# Nanobody contacts on an HTH crp-type domain-containing protein

The nanobody covers a surface of this bacterial HTH crp-type domain-containing protein made of short strands, an acidic turn and flanking helices, one bearing an exposed tryptophan. All structures and binding effects described here are computed predictions, not measurements.

Target: MIGNLALLDVYARVARIIRDLAQKQGEPVDGGLLIKERPTQQEIAGLIGTSRETVSRALNDFTRRGLLEMQGKKILVRWGFLQKVEDAA

Starting nanobody: DVQLVESGGGLVQAGGSLRLSCAASGFTFSEADMYWGRQAPGKGREWVSGISSDGSNTAYASSVKGRFTISRDNAKNTLYLQMNNLKPEDTALYYCVKGEKLDKNSLYYSHYDSYWGQGTQVTVSS

Structure prediction before any mutation:
Amino acid sequence: MIGNLALLDVYARVARIIRDLAQKQGEPVDGGLLIKERPTQQEIAGLIGTSRETVSRALNDFTRRGLLEMQGKKILVRWGFLQKVEDAA
Amino acid sequence: DVQLVESGGGLVQAGGSLRLSCAASGFTFSEADMYWGRQAPGKGREWVSGISSDGSNTAYASSVKGRFTISRDNAKNTLYLQMNNLKPEDTALYYCVKGEKLDKNSLYYSHYDSYWGQGTQVTVSS
Repeated sequence: MIGNLALLDVYARVARIIRDLAQKQGEPVDGGLLIKERPTQQEIAGLIGTSRETVSRALNDFTRRGLLEMQGKKILVRWGFLQKVEDAA
Repeated sequence: DVQLVESGGGLVQAGGSLRLSCAASGFTFSEADMYWGRQAPGKGREWVSGISSDGSNTAYASSVKGRFTISRDNAKNTLYLQMNNLKPEDTALYYCVKGEKLDKNSLYYSHYDSYWGQGTQVTVSS
């Protein structure tokens, strides 16, 4: 329970970083907003106070759920991600 | 061939409302995700809002959430932005933007002017 709550908090923090990047530099494309060059997973981990492995798991989870598409440093932030993060706020 | 023609801008007092329209042609409007972008004086372009091709998904920049409403009428090939509770910070040239159909390997659109309209000026006075 407590560990699951801590992971949900970290996942929310990762999601907010991705949403902020999409809002500031996202390119409008078919399917959502394209982040052309994301921070490294280590940089994200440093910003939110967690391990790189935890950031990696969060990003992979978002991808498996169809909320993000990732290729190299690029992230396509899909509609479902943008809607869900706004609703959670 | 893609044409995006914005209208509905103007001068309005703070707290006021405007409705922007974008007439689209040269592509199948109902298959394209559409966006509004803006550029304030001396600043870069920023994303304002987006709407999926069938209208089922919308999203907003945090600065406009709750005040602006994006919509589309696919029968009329028209995109809309209802702007309420306007603030001086909303002063900008507002652009209709067509989502780029991507090669999966590239995942980006590199020519903003090709898929951005000419813009319509919104000026909010205090």

Numbering is sequential along each chain, without an antibody scheme. At the start, CDR1 meets the target's turn around D30, CDR2 lies against its W79, and CDR3 follows its strands.

## CDR3 and the target's strands

Trial 1 substitutes E to V at position 100 and L to R at position 102, and is predicted to bind more tightly than the start. In CDR3, V100 keeps the backbone hydrogen bond to target D30, adds one to P28 and packs against V29. R102 trades contact with V29 for a salt bridge to target E69, despite lying near the target's positive R78. Both changes plausibly suit this acidic surface, and they carry forward together.

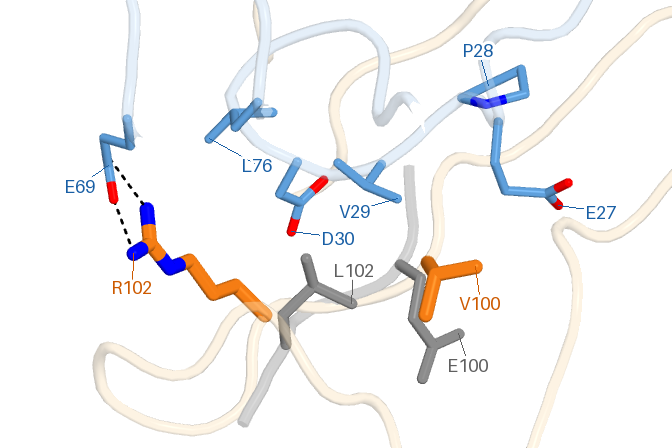
E to V at 100 and L to R at 102, with old side chains gray, new ones orange, and target residues including V29, D30 and E69 blue. Each close-up shows one of several predicted models, with close polar atoms joined by dashes; some don't hold up in repeat predictions, and the text doesn't count them.

## CDR1 at the turn, with neighboring loops

Trial 2, D to L at position 33 and I to V at position 51, scores far below the best design so far. Binder D33 hydrogen-bonds to target W79 and the G31 backbone, and through its own backbone to D30. Leucine keeps only packing, so those bonds may outweigh the cost of adjacent acids. Position 51 grazes W79 either way.

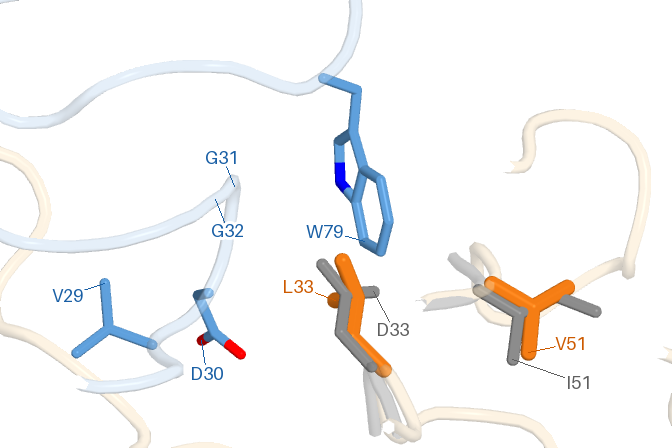
D to L at 33 and I to V at 51, with target D30, G31 and W79.

With Y to R at position 35 and R to L at position 102, trial 3 is predicted to bind far more weakly. Binder Y35 normally rests against target P28, L33 and W79 and hydrogen-bonds to the V29 and G32 backbone. The variant cannot be placed reliably, so its contacts are unknown, though losing that ring and the salt bridge from 102 could both matter.

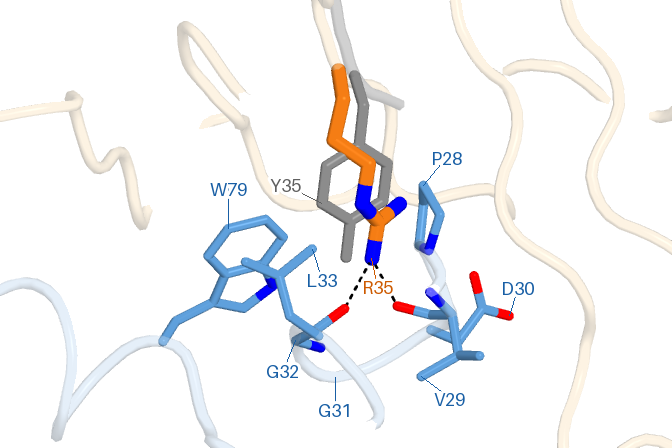
Y to R at 35, with target P28, V29, G32, L33 and W79.

Trial 4 combines D to N at position 33 with R to K at position 102 and scores far below the best design so far. Lysine preserves the bridge to target E69. Asparagine hydrogen-bonds to target D30 but loses the bonds to G31 and W79, suggesting that a neutral lookalike cannot replace aspartate.

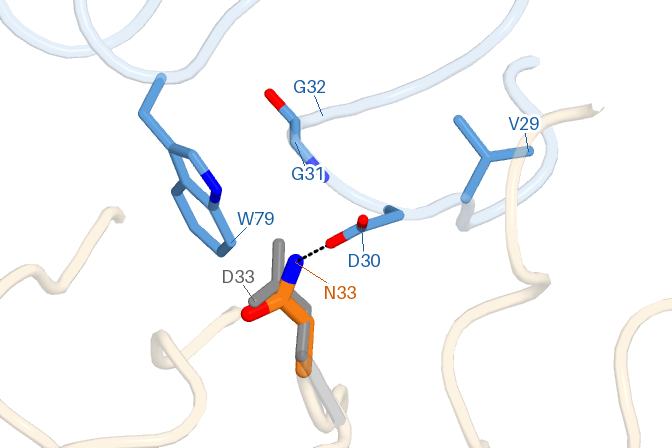
D to N at 33, with target D30, G31 and W79.

In trial 5, R to K at position 102 and S to H at position 114 give a design predicted to bind more weakly. Lysine again reaches target E69 and also touches L76. Histidine still hydrogen-bonds to target E27 and gains a bond to P28, but serine's backbone bond to E27 disappears, perhaps because the ring shifts CDR3.

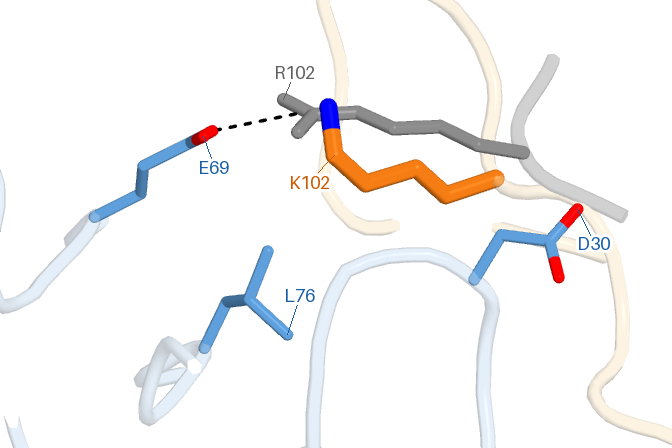
R to K at 102, with target D30, E69 and L76.

Trial 6, I to W at position 51 and K to H at position 101, scores below the best design so far. Binder H101 gains a hydrogen bond to target D30, which lysine only brushed, while position 51 stays at the fringe of W79. These contacts do not explain the decline.

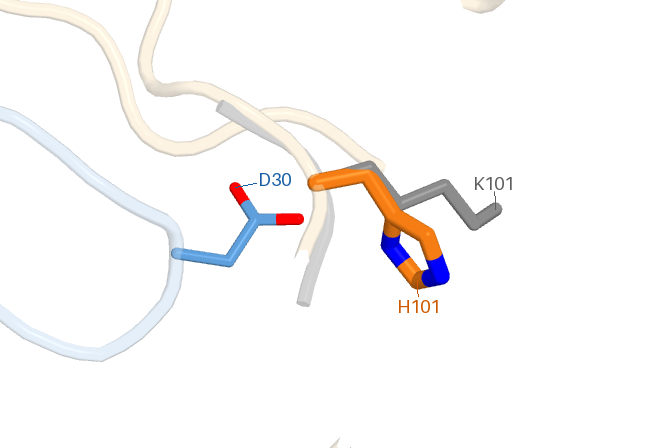
K to H at 101, with target D30.

## Around the target's W79

Trial 7 makes D to M at position 33 and S to Y at position 52, and predicted binding is far weaker. Methionine lies against the target's turn without aspartate's hydrogen bonds. Tyrosine touches target W79, as serine did, but binder N57 loses that contact, possibly through crowding.

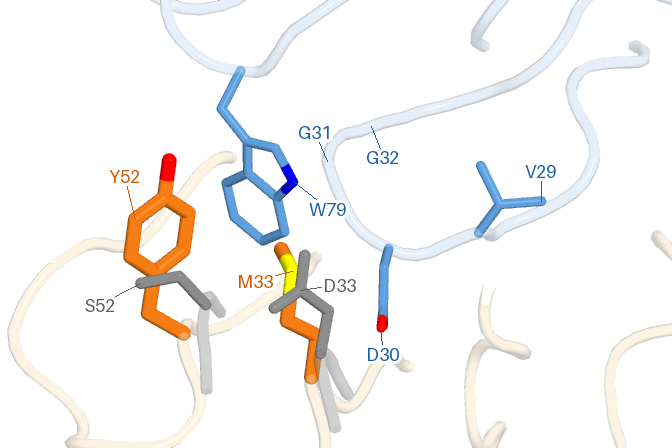
D to M at 33 and S to Y at 52, with target D30, G31 and W79.

S to W at position 52 and T to Y at position 58 put trial 8 far below the best design so far. The new tryptophan finds no lasting contact, and position 58 loses its backbone hydrogen bond to target Q83. Binder D33 also loses its hold on target D30, so bulk in CDR2 may disturb CDR1.

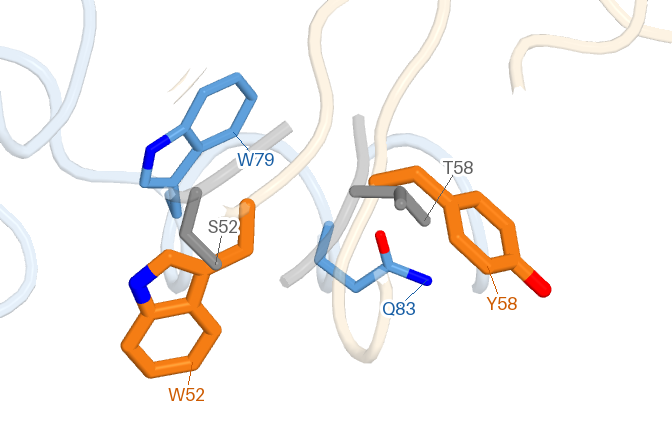
S to W at 52 and T to Y at 58, with target W79 and Q83.

Trial 9, D to Y at position 33 and Y to L at position 35, is predicted to bind far more weakly. The new side chains both touch target W79, but the hydrogen bonds from these positions vanish, as do CDR2 contacts with W79 and Q83. Packing alone seems insufficient at the turn.

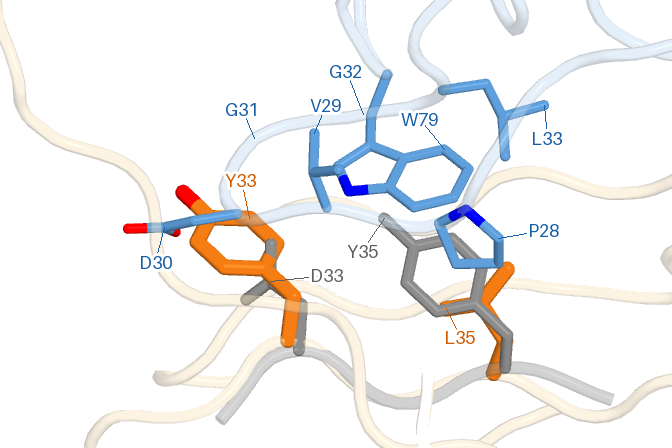
D to Y at 33 and Y to L at 35, with target P28, D30, G32 and W79.

Trial 10 substitutes I to L at position 51 and N to L at position 57 and scores below the best design so far. Their contacts with target W79 are essentially unchanged. Binder L107 slips off target L34, but the cause of the decline is unclear.

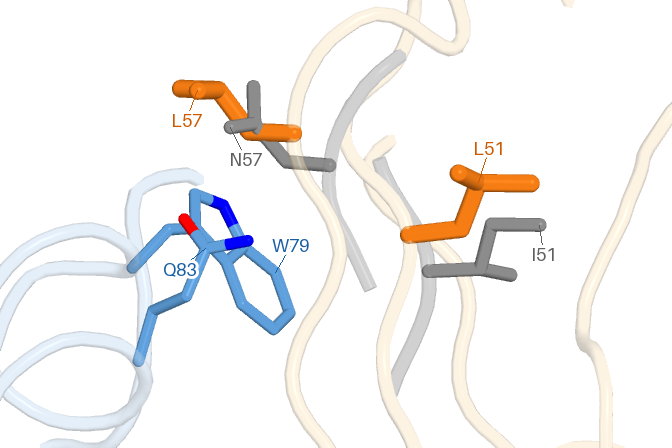
I to L at 51 and N to L at 57, with target W79 and Q83.

For trial 11, D to N at position 33 and N to Q at position 105, predicted binding is far weaker. Position 105 gives up only a glancing contact with target Q71. Binder N33 bonds to target D30 but loses G31 and W79, making it the likelier cause, as in trial 4.

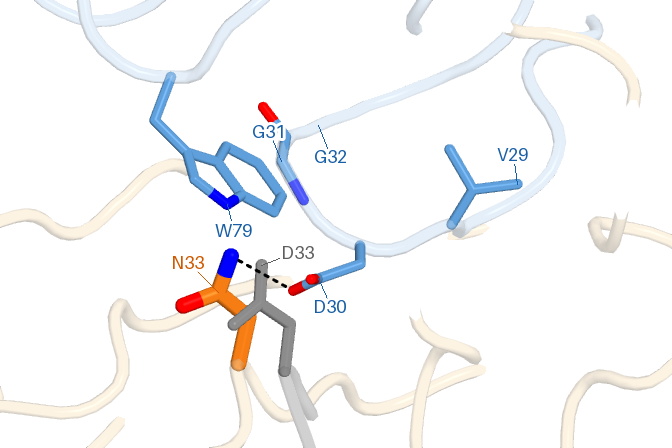
D to N at 33, with target D30, G31 and W79.

## CDR3 along the target's E27 to D30 stretch

Trial 12, Y to D at position 112 and D to H at position 113, is predicted to bind more tightly. Binder Y112 had no stable contact by this stage, whereas D112 makes a backbone hydrogen bond to target K36. H113 only skims E27 and K36, but replaces an acid close to the target's acidic E27. The new bond and reduced repulsion may both help, and the pair carries forward.

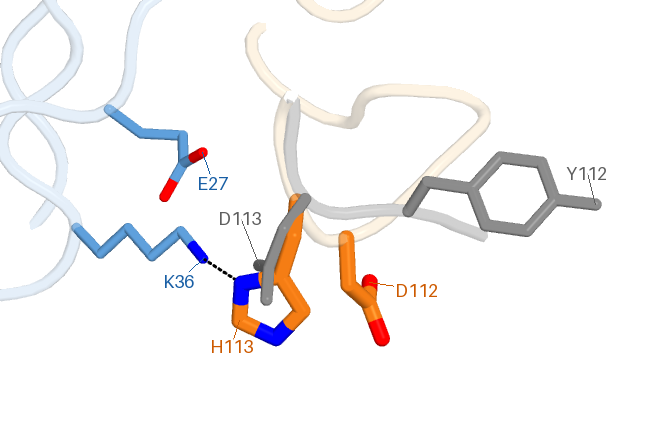
Y to D at 112 and D to H at 113, with target E27 and K36.

Trial 13 tries N to F at position 57 and V to P at position 100, scoring below this new best design so far. Phenylalanine packs more broadly around target W79 but forfeits asparagine's hydrogen bond to Q83. Proline, lacking an amide hydrogen, loses the backbone bond to target P28. Either loss could contribute.

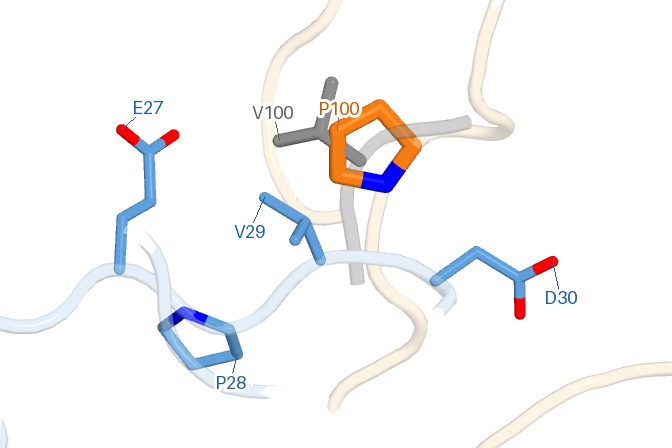
V to P at 100, with target P28, V29 and D30.

With V to A at position 97 and K to S at position 98, trial 14 scores about level and is not kept. Alanine still rests on target P28, and serine barely reaches it. New packing by binder Y35, W47 and W116 may offset contacts lost by binder D33 and V100.

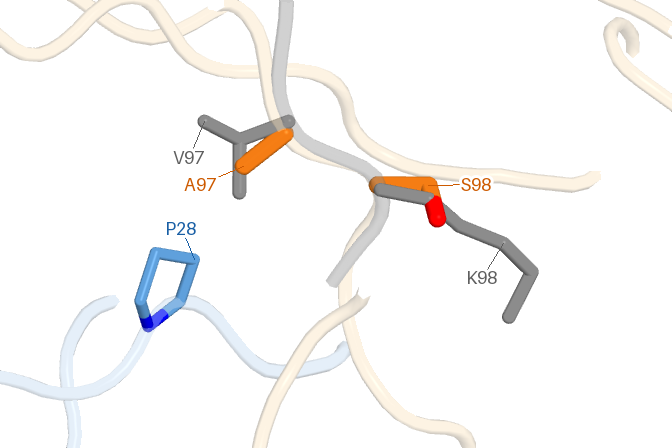
V to A at 97 and K to S at 98, with target P28.

Trial 15, R to K at position 102 and S to Y at position 114, is predicted to bind far more weakly. The bridge to target E69 survives, but position 114 loses its backbone bond to E27, and binder D112 its bond to K36. As in trial 5, a ring may displace CDR3, though lysine's share is unresolved.

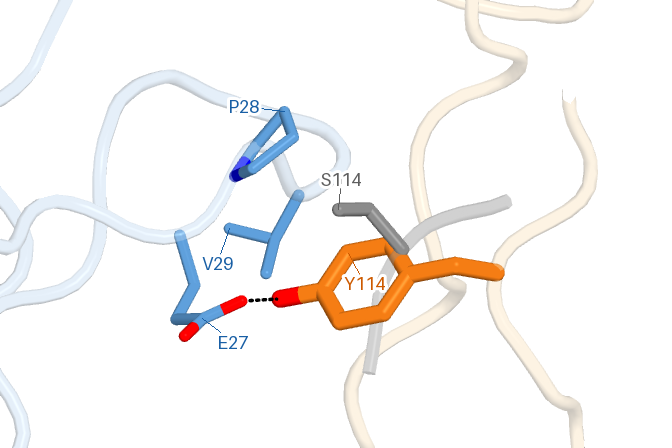
S to Y at 114, with target E27, P28 and V29.

G to V at position 99 and S to F at position 114 leave trial 16 far below the best design so far. Valine adds packing against target P28, V29 and D30, but binder D33 loses contact with D30. Phenylalanine scarcely reaches target E27 and drops serine's hydrogen bonds. The extra bulk may prevent close seating.

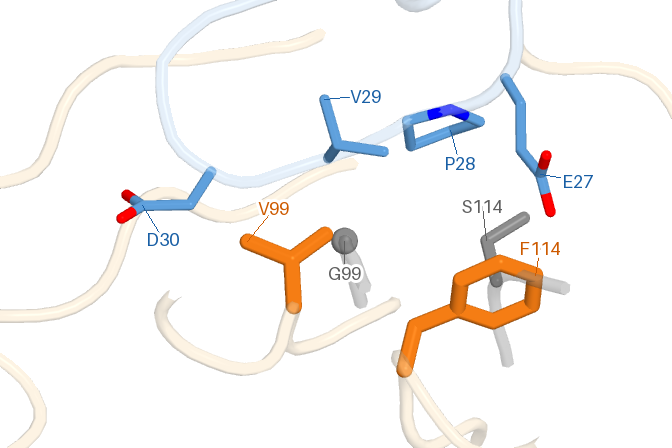
G to V at 99 and S to F at 114, with target E27, P28, V29 and D30.

Trial 17 pairs D to M at position 33 with R to Y at position 102 and is predicted to bind far more weakly. Methionine again offers the turn only packing. Tyrosine touches target V29 and L76 but replaces the E69 salt bridge with a hydrogen bond, and binder L107 loses its backbone bond to target Q71. Either substitution could be costly.

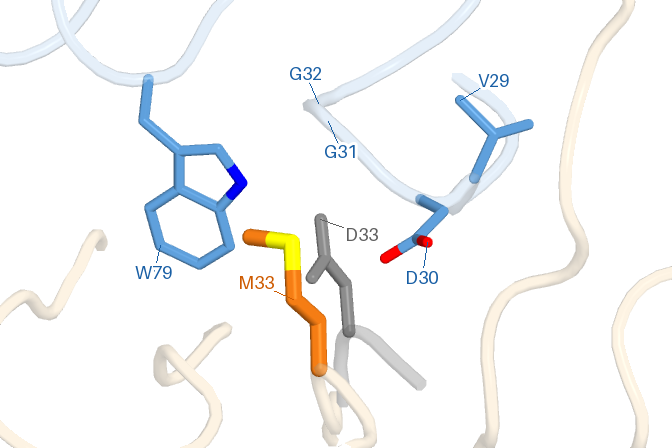
D to M at 33, with target D30, G31 and W79.

## What this target wants from a binder

The best design overall comes from trial 12 and carries V100, R102, D112 and H113. It is predicted to bind far more tightly than the start, with a confidently modelled interface.

Final nanobody: DVQLVESGGGLVQAGGSLRLSCAASGFTFSEADMYWGRQAPGKGREWVSGISSDGSNTAYASSVKGRFTISRDNAKNTLYLQMNNLKPEDTALYYCVKGVKRDKNSLYYSHDHSYWGQGTQVTVSS

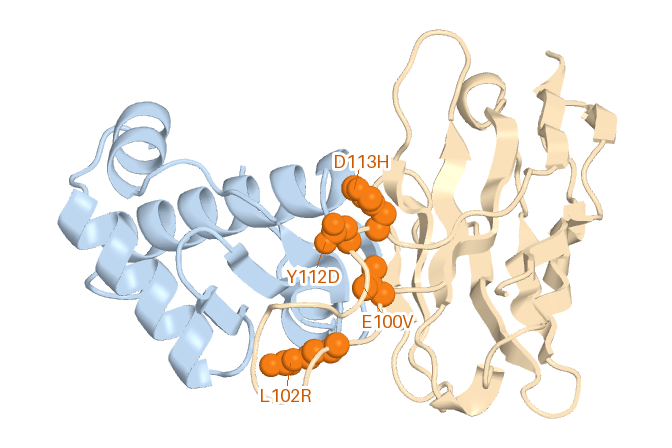
The final complex, with the target pale blue, the binder pale orange and side chains that differ from the start as orange spheres.

Every trial changes a pair of residues, so individual preferences remain inferences. At the target's turn and W79, the predictions favor aspartate at binder position 33 and tyrosine at 35, which combine packing with hydrogen bonds. In CDR2, they favor compact polar residues at 52, 57 and 58 beside target W79 and Q83.

In CDR3, they favor valine at 100 for backbone pairing with target P28 and D30, arginine at 102 facing E69, and serine at 114 bonding to E27. Aspartate at 112 with histidine at 113 suits the edge by target K36 and E27. Binder L107, never varied, packs across the target's strands around Q71 and K74.

The predictions argue against replacing binder D33, even with asparagine, against rings at 52 or 114, and against proline at 100. Across this surface, added packing generally fails to make up for lost hydrogen bonds.